# Fitting a minibinder to a hydrophobic sheet

How does a small helical protein cover a β-sheet that mixes oily and polar side chains? Phenylalanine, leucine and valine favor being shielded from water, while nearby serine, threonine and arginine need new partners if their water is taken away. This is the problem posed by a site on a DUF3240 domain-containing protein from Bacteroidota.

Target sequence: MKLLIITCLKEYQPDVADMLGKAKIKVFSVSETTGFKDDHTTDLMDSWFAARKESYDSLFIFSFTNEENAQQAMQLIKAYNETNATAYPVRAFVVAVEQSSY

Starting minibinder, 70 residues: SNLADFEPEPGDPPDVRFMKAMAKLMRSMMERGVSEEKIHRVARRVTKLIGQDPERGMRYVEELIRRLNQ

Here is the predicted structure of the unmutated complex.
């Protein structure tokens, strides 16, 4: 079992959903960040993009999937970022669970 | 030799720091046999807290990881 986790700007949600579909990942969870679009937070201390000092609607997306589908999603995301050069790439991690000794 | 995966590094952007913390938390929950439903609820709560107060939310994540690994 693999956990695929993704973060992106909200405006990229349709493209990410399409890439997950192409990777045969049909079920995933989406969480929005709602507290950091306020103009008075331009220093972005309360934003997970604080190093860039910009406030944007962002998503955290995750799915429990298999290795093959996770790797296909990673390849699609890599190609997407190369084609859509942006300061705010789609970021993805594949998390492996080590086998328990129980 | 990938046991140090997702460790924070100096200079990590905030979104990378967030992603690494979430990866560590969710891996720890999976390794402890936490149900997918509970992992979903925890991930949603943590994402909301970090969105409201990044420093407080990140400290909460670190505390959860520490408790899960005791």
């Amino acid at each position: 079992m693999k956990l695929l986790i993704i973060t992106c700007l909200k405006e990229y949600q349709p493209d990410v959903a399409d890439m997950l579909g192409k990777a045969k990942i049909k079920v995933f969870s989406v969480s929005e960040t709602t507290g950091f679009k306020d103009d008075h937070t331009t220093d972005l201390m309360d934003s997970w993009f604080a190093a860039r000092k910009e406030s944007y609607d962002s998503l955290f997306i995750f799915s429990f999937t298999n290795e093959e589908n996770a790797q296909q999603a990673m390849q699609l995301i890599k190609a997407y970022n190369e084609t859509n050069a942006t300061a705010y790439p789609v970021r993805a991690f594949v998390v492996a669970v080590e086998q328990s000794s129980y | 030799s990938n046991l140090a995966d997702f460790e924070p590094e100096p200079g990590d952007p905030p979104d990378v720091r967030f992603m690494k913390a979430m990866a560590k938390l969710m891996r720890s929950m999976m390794e402890r046999g936490v149900s997918e439903e509970k992992i979903h609820r925890v991930a949603r709560r943590v994402t909301k807290l970090i969105g409201q107060d990044p420093e407080r939310g990140m400290r909460y994540v670190e505390e959860l990881i520490r408790r899960l690994n005791q």

All structures here, and all verdicts on whether binding rises, falls or holds steady, are computed rather than measured.

The binder lays helices 1 and 2 across the sheet, with its N-terminal loop alongside. Each round makes substitutions in the best design so far and is compared with that design. Target residues are always labelled as such, and all others belong to the binder.

## The helices and the periphery

Round 1. What happens with D15→W + M22→I, both in helix 1?

Prediction: Computed binding goes down sharply, and the starting design stays. D15 forms a salt bridge with target R91, and M22 rests on target F60. Tryptophan removes the charge, while isoleucine replaces a flexible chain with a branched one. Either could hurt, but the variant cannot be placed reliably on the target, so its contacts are unknown.

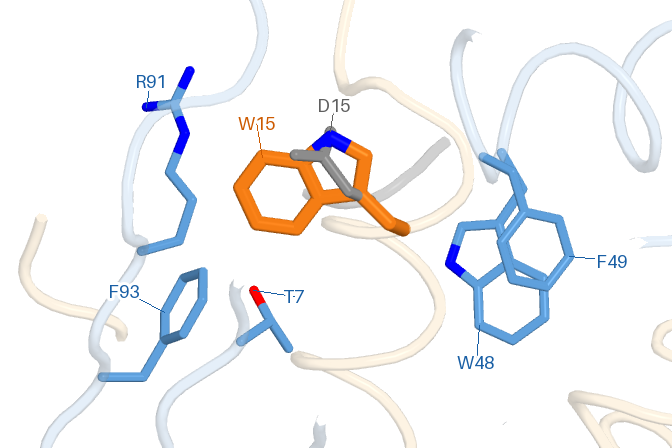
D15→W near target W48, R91 and F93, with the old side chain gray, the new one orange and target residues blue. The close-ups each come from a single predicted structure, whose polar contacts are dashed; the text follows the consensus of the predictions, so the two can differ.

Round 2. How about H40→W + E55→F, in helices 2 and 3?

Prediction: The pair is computed to be strongly unfavorable and is dropped. H40 lies against target F62, whereas E55 has no lasting contact. With the two large aromatics, no dependable binding arrangement emerges. Crowding at position 40 is one possible cause, though the substitutions cannot be judged separately.

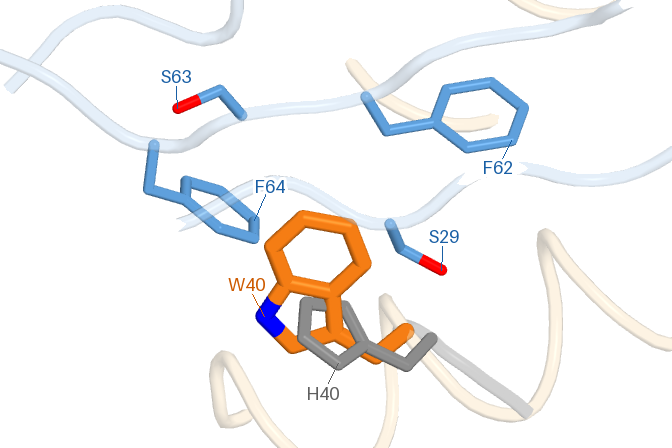
H40→W beside target S29, F62 and F64.

Round 3. What follows from L3→R + E55→S, in the N-terminal loop and helix 3?

Prediction: The predicted effect is positive, and both substitutions are carried forward. Neither leucine nor arginine at binder position 3 keeps contact with the target, and S55 only grazes target D46. Removing a negative charge near that aspartate might help, but the contacts explain little, and neither substitution can take the credit alone.

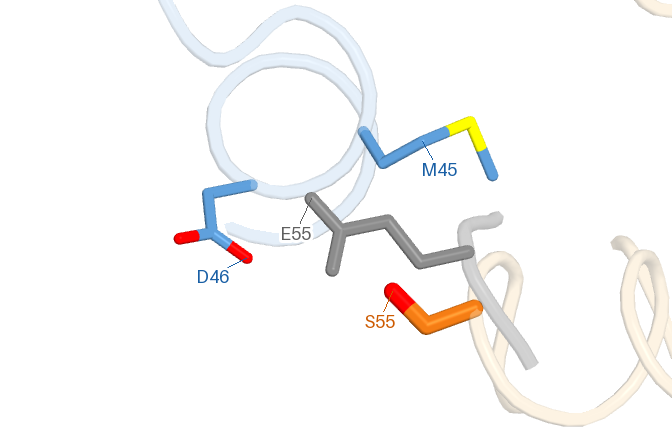
E55→S with target M45 and D46.

Round 4. What does H40→R do in helix 2?

Prediction: Computed binding goes up, so R40 joins R3 and S55 in the best design so far. In the preceding design, H40 hydrogen-bonds to target S29 and leans on target F62, and arginine does both too. Since the partners are unchanged, the gain may lie in geometry: a long, flexible chain can follow an aromatic ring while its tip reaches a hydroxyl.

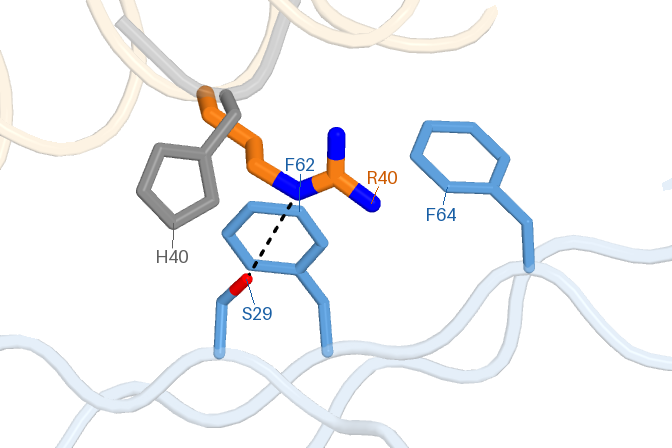
H40→R among target S29, F62 and F64.

## The helical face over the sheet

Round 5. How does helix 1 respond to D15→E + R27→L?

Prediction: The predicted effect is strongly negative, and neither is kept. D15 touches target F36 and pairs with target R91, while R27 lies on target V95. Glutamate retains the charge and leucine looks compatible with valine, yet the variant has no trustworthy placement. Side-chain reach may matter as much as chemical class.

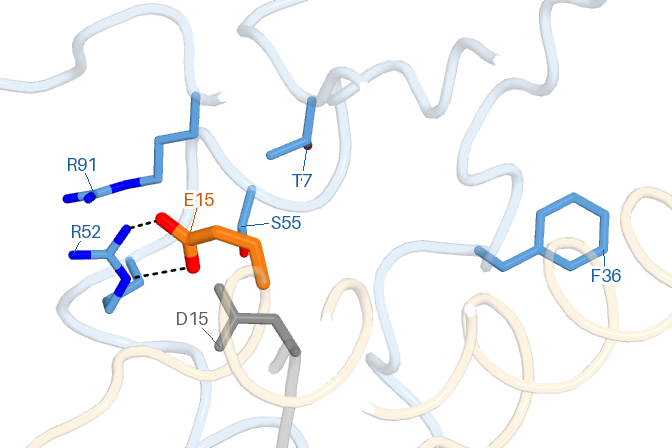
D15→E near target T7, F36 and R91.

Round 6. What about M26→Y, farther along helix 1?

Prediction: Computed binding falls steeply, so methionine stays. M26 fits among target L3, F60 and F62, a hydrophobic cluster suited to a chain that can bend. Tyrosine's rigid ring and hydroxyl probably fit poorly there, although the modelled complex is too uncertain to show how.

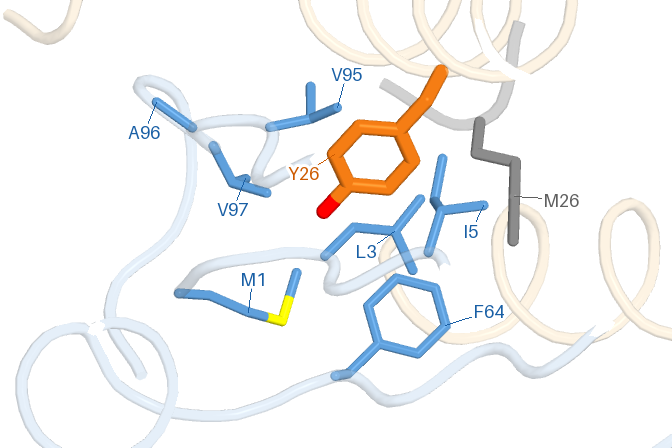
M26→Y with target L3, I5, F64 and V95.

Round 7. What comes of M19→Y + A43→L, in helices 1 and 2?

Prediction: This is computed to be highly unfavorable and is set aside. M19 nestles among target I5, I6, T7, F60, A92 and F93, and little A43 sits against target F62. Both replacements add bulk and could prop the helices off the sheet, but there is no reliable structure to confirm it.

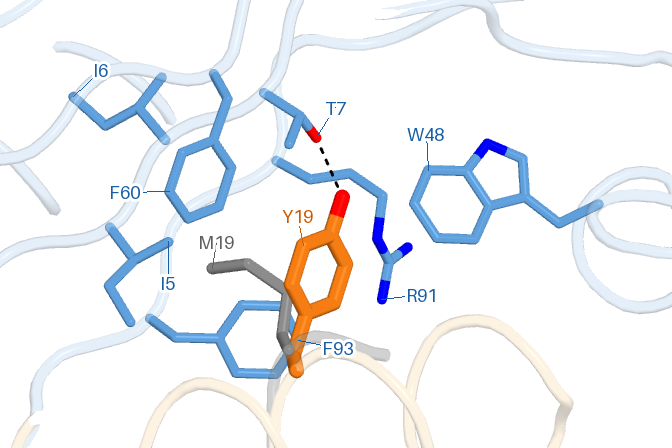
M19→Y amid target I5, I6, T7, F60 and F93.

## The N-terminal loop

Round 8. Where does F6→Y + E36→R lead, changing the loop and helix 2 together?

Prediction: Computed binding is essentially unchanged, and the pair is not adopted. Y6 keeps phenylalanine's contacts with target F93 and V95 and adds a hydrogen bond to the backbone of target V94. R36 rests on target F64, as glutamate does. An added hydrogen bond need not bring a net gain, since its partners must give up bonds to water.

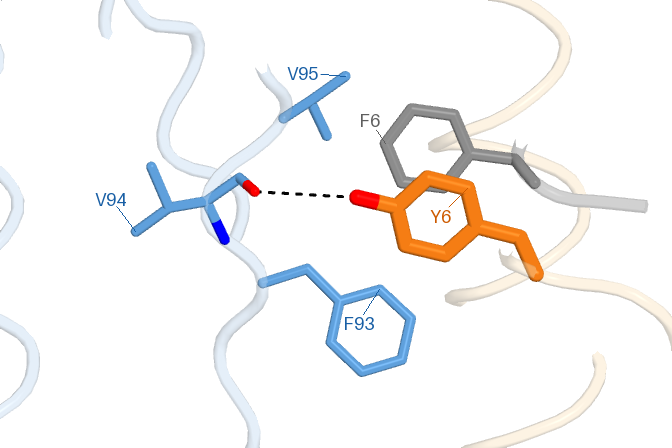
F6→Y alongside target F93, V94 and V95.

Round 9. And F6→L, at the same loop position?

Prediction: The predicted effect is large and negative, so F6 remains. Leucine fails to maintain the ring's contacts with target F93 and V95. Elsewhere, M19 loses target F60 and M30 loses target L3. Being hydrophobic is apparently not enough here, and the ring's reach may help seat helix 1.

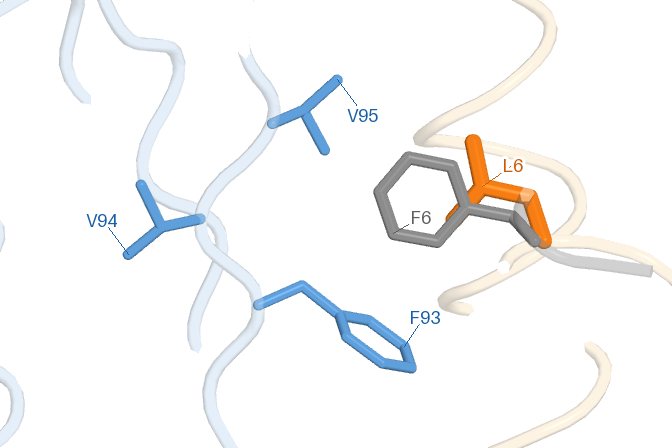
F6→L alongside target F93, V94 and V95.

## Around target T33, F36 and R91

Round 10. What is the effect of T47→L + K48→E in helix 2?

Prediction: Computed binding goes down, and the pair is discarded. T47 touches target S31 and F60 and makes a backbone hydrogen bond to target T33. Leucine keeps only target F60, and position 48 has no stable contact in either form. F18 gains target T7, but G51 loses its backbone bond to target T33, and P14 and M19 lose some packing. Small, polar threonine seems better matched to this polar stretch, though the charge reversal may contribute.

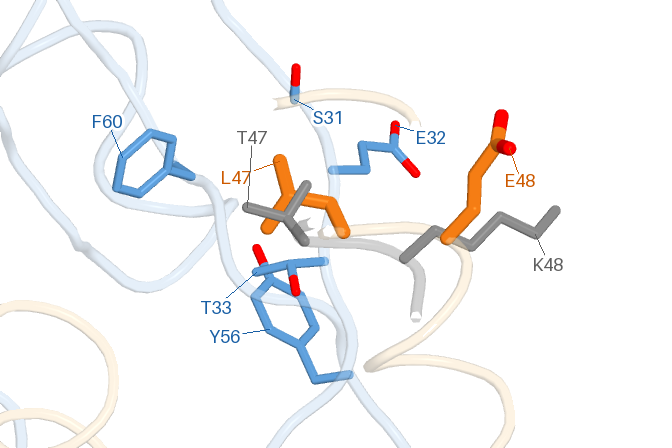
T47→L + K48→E near target S31, T33 and F60.

Round 11. How does P14→L fare at the start of helix 1?

Prediction: It is computed to be very unfavorable, and proline is retained. P14 sits against target F36, which leucine merely brushes. F18 picks up target T7, but the backbone bond from G51 to target T33 disappears. Proline's compact ring may both fit the aromatic surface and fix the beginning of the helix.

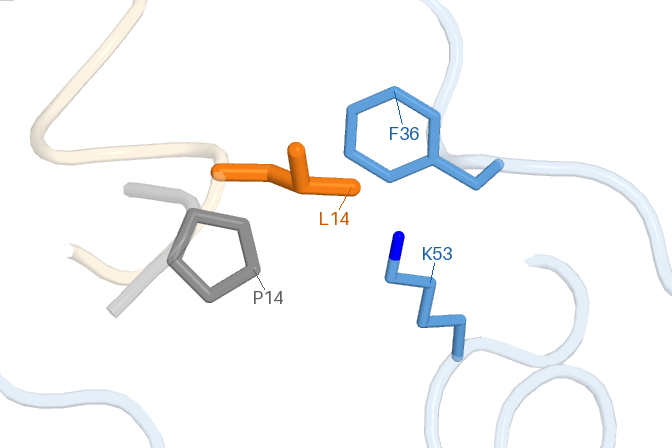
P14→L with target F36 and K53.

Round 12. What results from F18→H + R44→I, in helices 1 and 2?

Prediction: The predicted effect is negative, and both are left behind. F18 contacts target F36 and F60, whereas histidine only skims the former. P14 and D15 also lose target F36, and M19 loses target F60. Position 44 trades a faint touch on target S31 for packing against target F62, and T47 gains a hydrogen bond to target S31. These additions apparently cannot repay the lost aromatic packing.

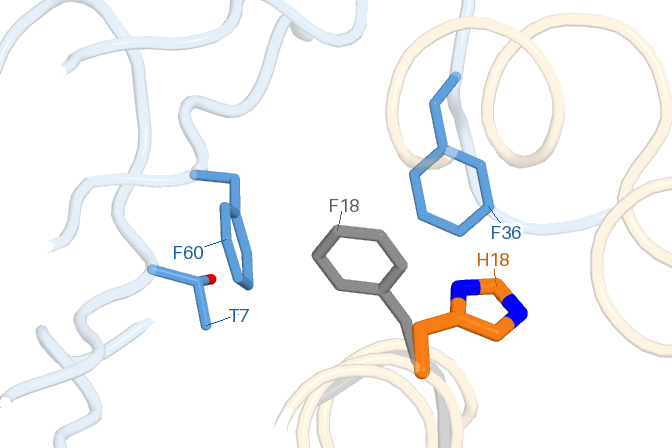
F18→H beside target T7, F36 and F60.

Round 13. What if helices 1 and 2 carry M19→E + T47→L?

Prediction: Computed binding drops a long way, and the variant is rejected. E19 hydrogen-bonds to target T7 and forms a salt bridge with target R91, but of methionine's broad packing only target T7 and F93 remain. L47 again holds only target F60. The binder shifts, P14 and D15 leave target F36, and D15 stops packing against target R91. A charge in this oily setting probably costs more than its new bonds return, though leucine may share the blame.

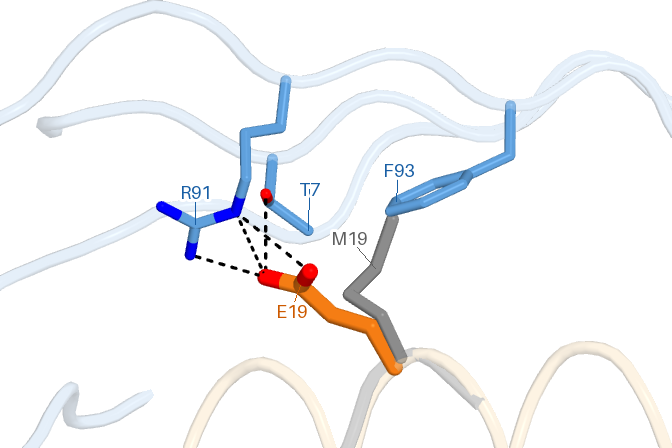
M19→E near target T7, R91 and F93, with the old binder overlaid on the new pose.

Round 14. What does D15→W do alone in helix 1?

Prediction: It is computed to be strongly unfavorable, so D15 stays. Tryptophan still lies against target R91 but gives up the salt bridge and the contact with target F36. F18 also loses target F36, G51 loses its bond to target T33, and E31 comes close to the like-charged target E98. This substitution is enough for a large predicted loss without M22→I, plausibly through both charge and size.

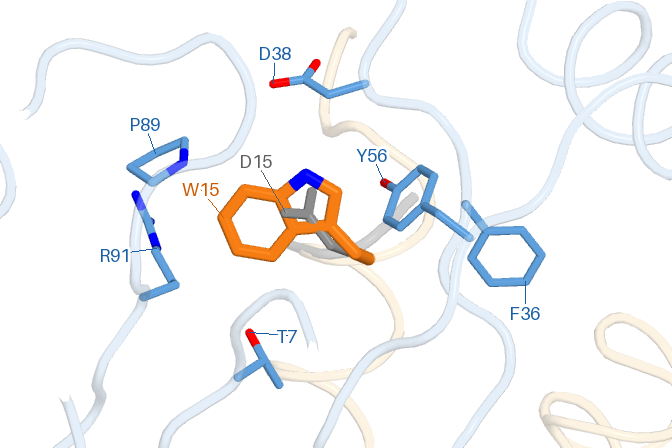
D15→W near target F36, P89 and R91, with the old binder overlaid on the new pose.

Round 15. How about the helix 1 neighbors, D15→E + V16→S?

Prediction: The predicted effect is heavily negative, and neither goes forward. E15 keeps the salt bridge with target R91 but loses target F36, and serine scarcely reaches the arginine that V16 rests on. The binder moves: M26 gains target I5, while P14, M19 and G51 lose contacts with target F36, F60 and T33, respectively. The salt bridge alone seems insufficient without the packing around it.

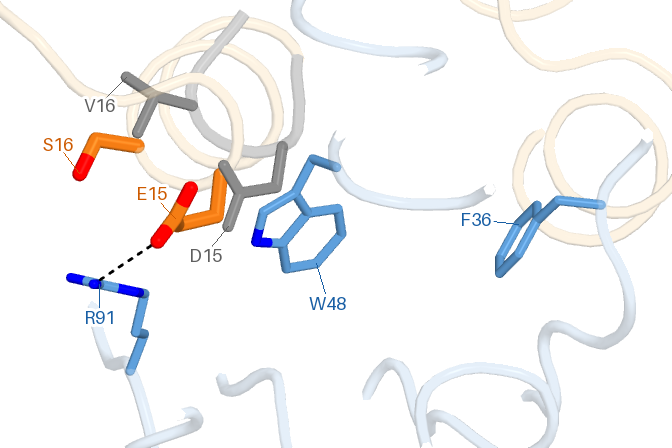
D15→E + V16→S with target F36, W48 and R91.

Round 16. What happens with E36→M + I50→M, at opposite ends of helix 2?

Prediction: Computed binding declines, and the pair is not kept. M36 preserves the contact with target F64 and adds target M1. I50 lightly touches target T33, T34 and F36, and M50 lets go of the phenylalanine. These small contact changes do not clearly explain the result.

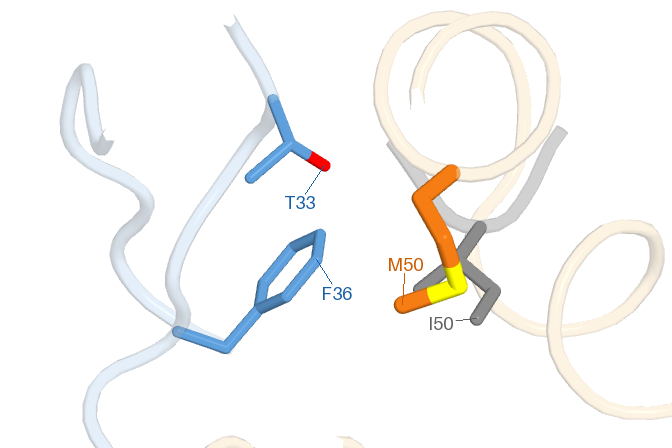
I50→M near target T33 and F36.

## The aromatic patch and its flanks

Round 17. What follows from M26→A + K48→H, in helices 1 and 2?

Prediction: The combination is computed to be very unfavorable and is dropped. Alanine hardly reaches target L3 and loses target F60 and F62, while position 48 remains without a steady partner. The binder resettles, with M22 reaching target F62, R40 moving from that ring to target F64, and T47 packing against target T33. P14 loses target F36, and G51 its bond to target T34. A gap left by methionine is the likelier cause.

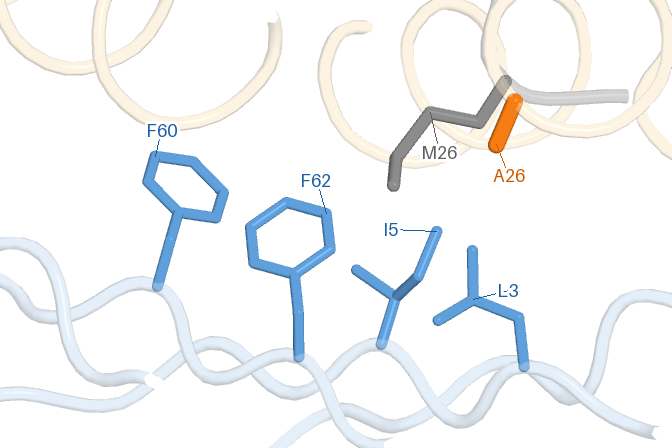
M26→A among target L3, I5, F60 and F62.

Round 18. What does the loop substitution F6→Y do by itself?

Prediction: Computed binding goes far down, and phenylalanine stays. Here Y6 keeps target V95, loses target F93 and makes no bond to target V94. D15 and F18 lose target F36, R40 loses its bond to target S29, and E31 nears the negative target E98. The contrast with round 8 suggests that E36→R compensates there, but the contacts do not reveal how.

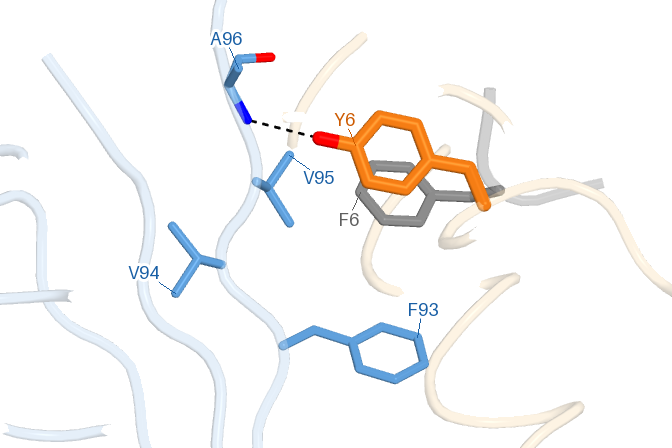
F6→Y beside target F93, V94, V95 and A96.

Round 19. How does P13→F + R40→H fare, in the loop and helix 2?

Prediction: The predicted effect is negative, so P13 and R40 remain. Either residue at position 13 only grazes target R91. Histidine retains the bond to target S29 and the contact with target F62, but G51 loses its bond to target T33. The result agrees with round 4's preference for arginine, although replacing proline may also matter.

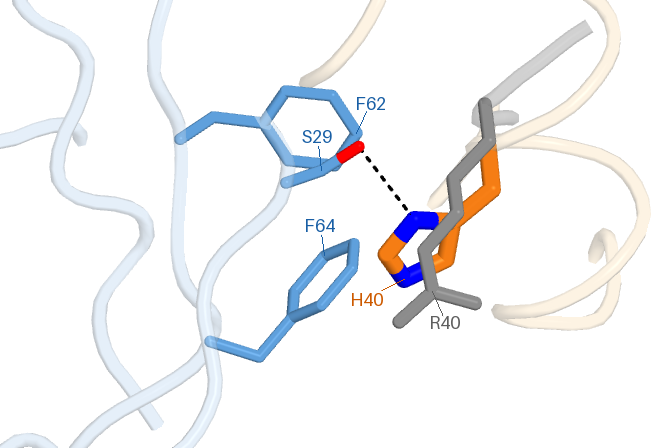
R40→H among target S29, F62 and F64.

## The whole interface

The best design overall carries L3→R + H40→R + E55→S, and its predicted binding is far better than that of the starting design.

Final sequence: SNRADFEPEPGDPPDVRFMKAMAKLMRSMMERGVSEEKIRRVARRVTKLIGQDPSRGMRYVEELIRRLNQ

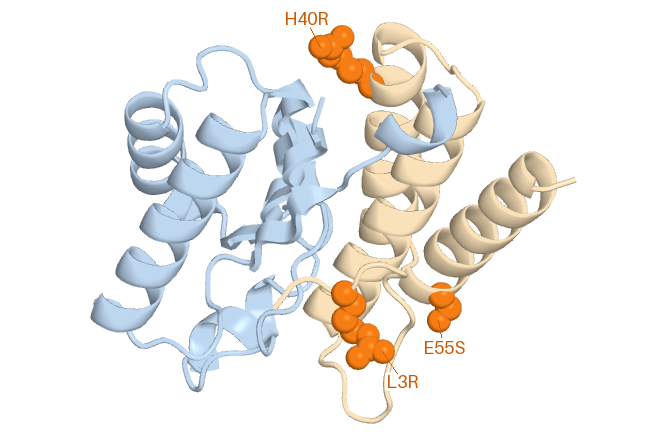
The final complex, with the target pale blue, the binder pale orange and side chains that differ from the start as orange spheres.

What, then, does this target want? At the center, the predictions favor flexible hydrophobic side chains: M19 reaching across target I5, F60 and F93, and M26 among target L3, F60 and F62. M22, M30, I39 and A43 extend that cover. Around it, they favor phenylalanine at position 6 against target F93 and V95, and P14 and F18 against target F36.

For the polar parts, the predictions favor short, acidic D15 beside target R91, with V16 next to it, and arginine at position 40 spanning target S29 and F62. They also favor keeping T47 and G51, whose backbones bond to target T33 and, for G51, target T34. R3 and S55 are favorable as a pair, for reasons that remain unclear.

The predictions argue against tyrosine, alanine or a charge where each was tried in place of a central methionine, against lengthening D15, and against giving up the rings at positions 6, 14 and 18. Several of those warnings rest on paired substitutions. Above all, they disfavor gaining a new contact at the expense of the packing and backbone bonds already in place.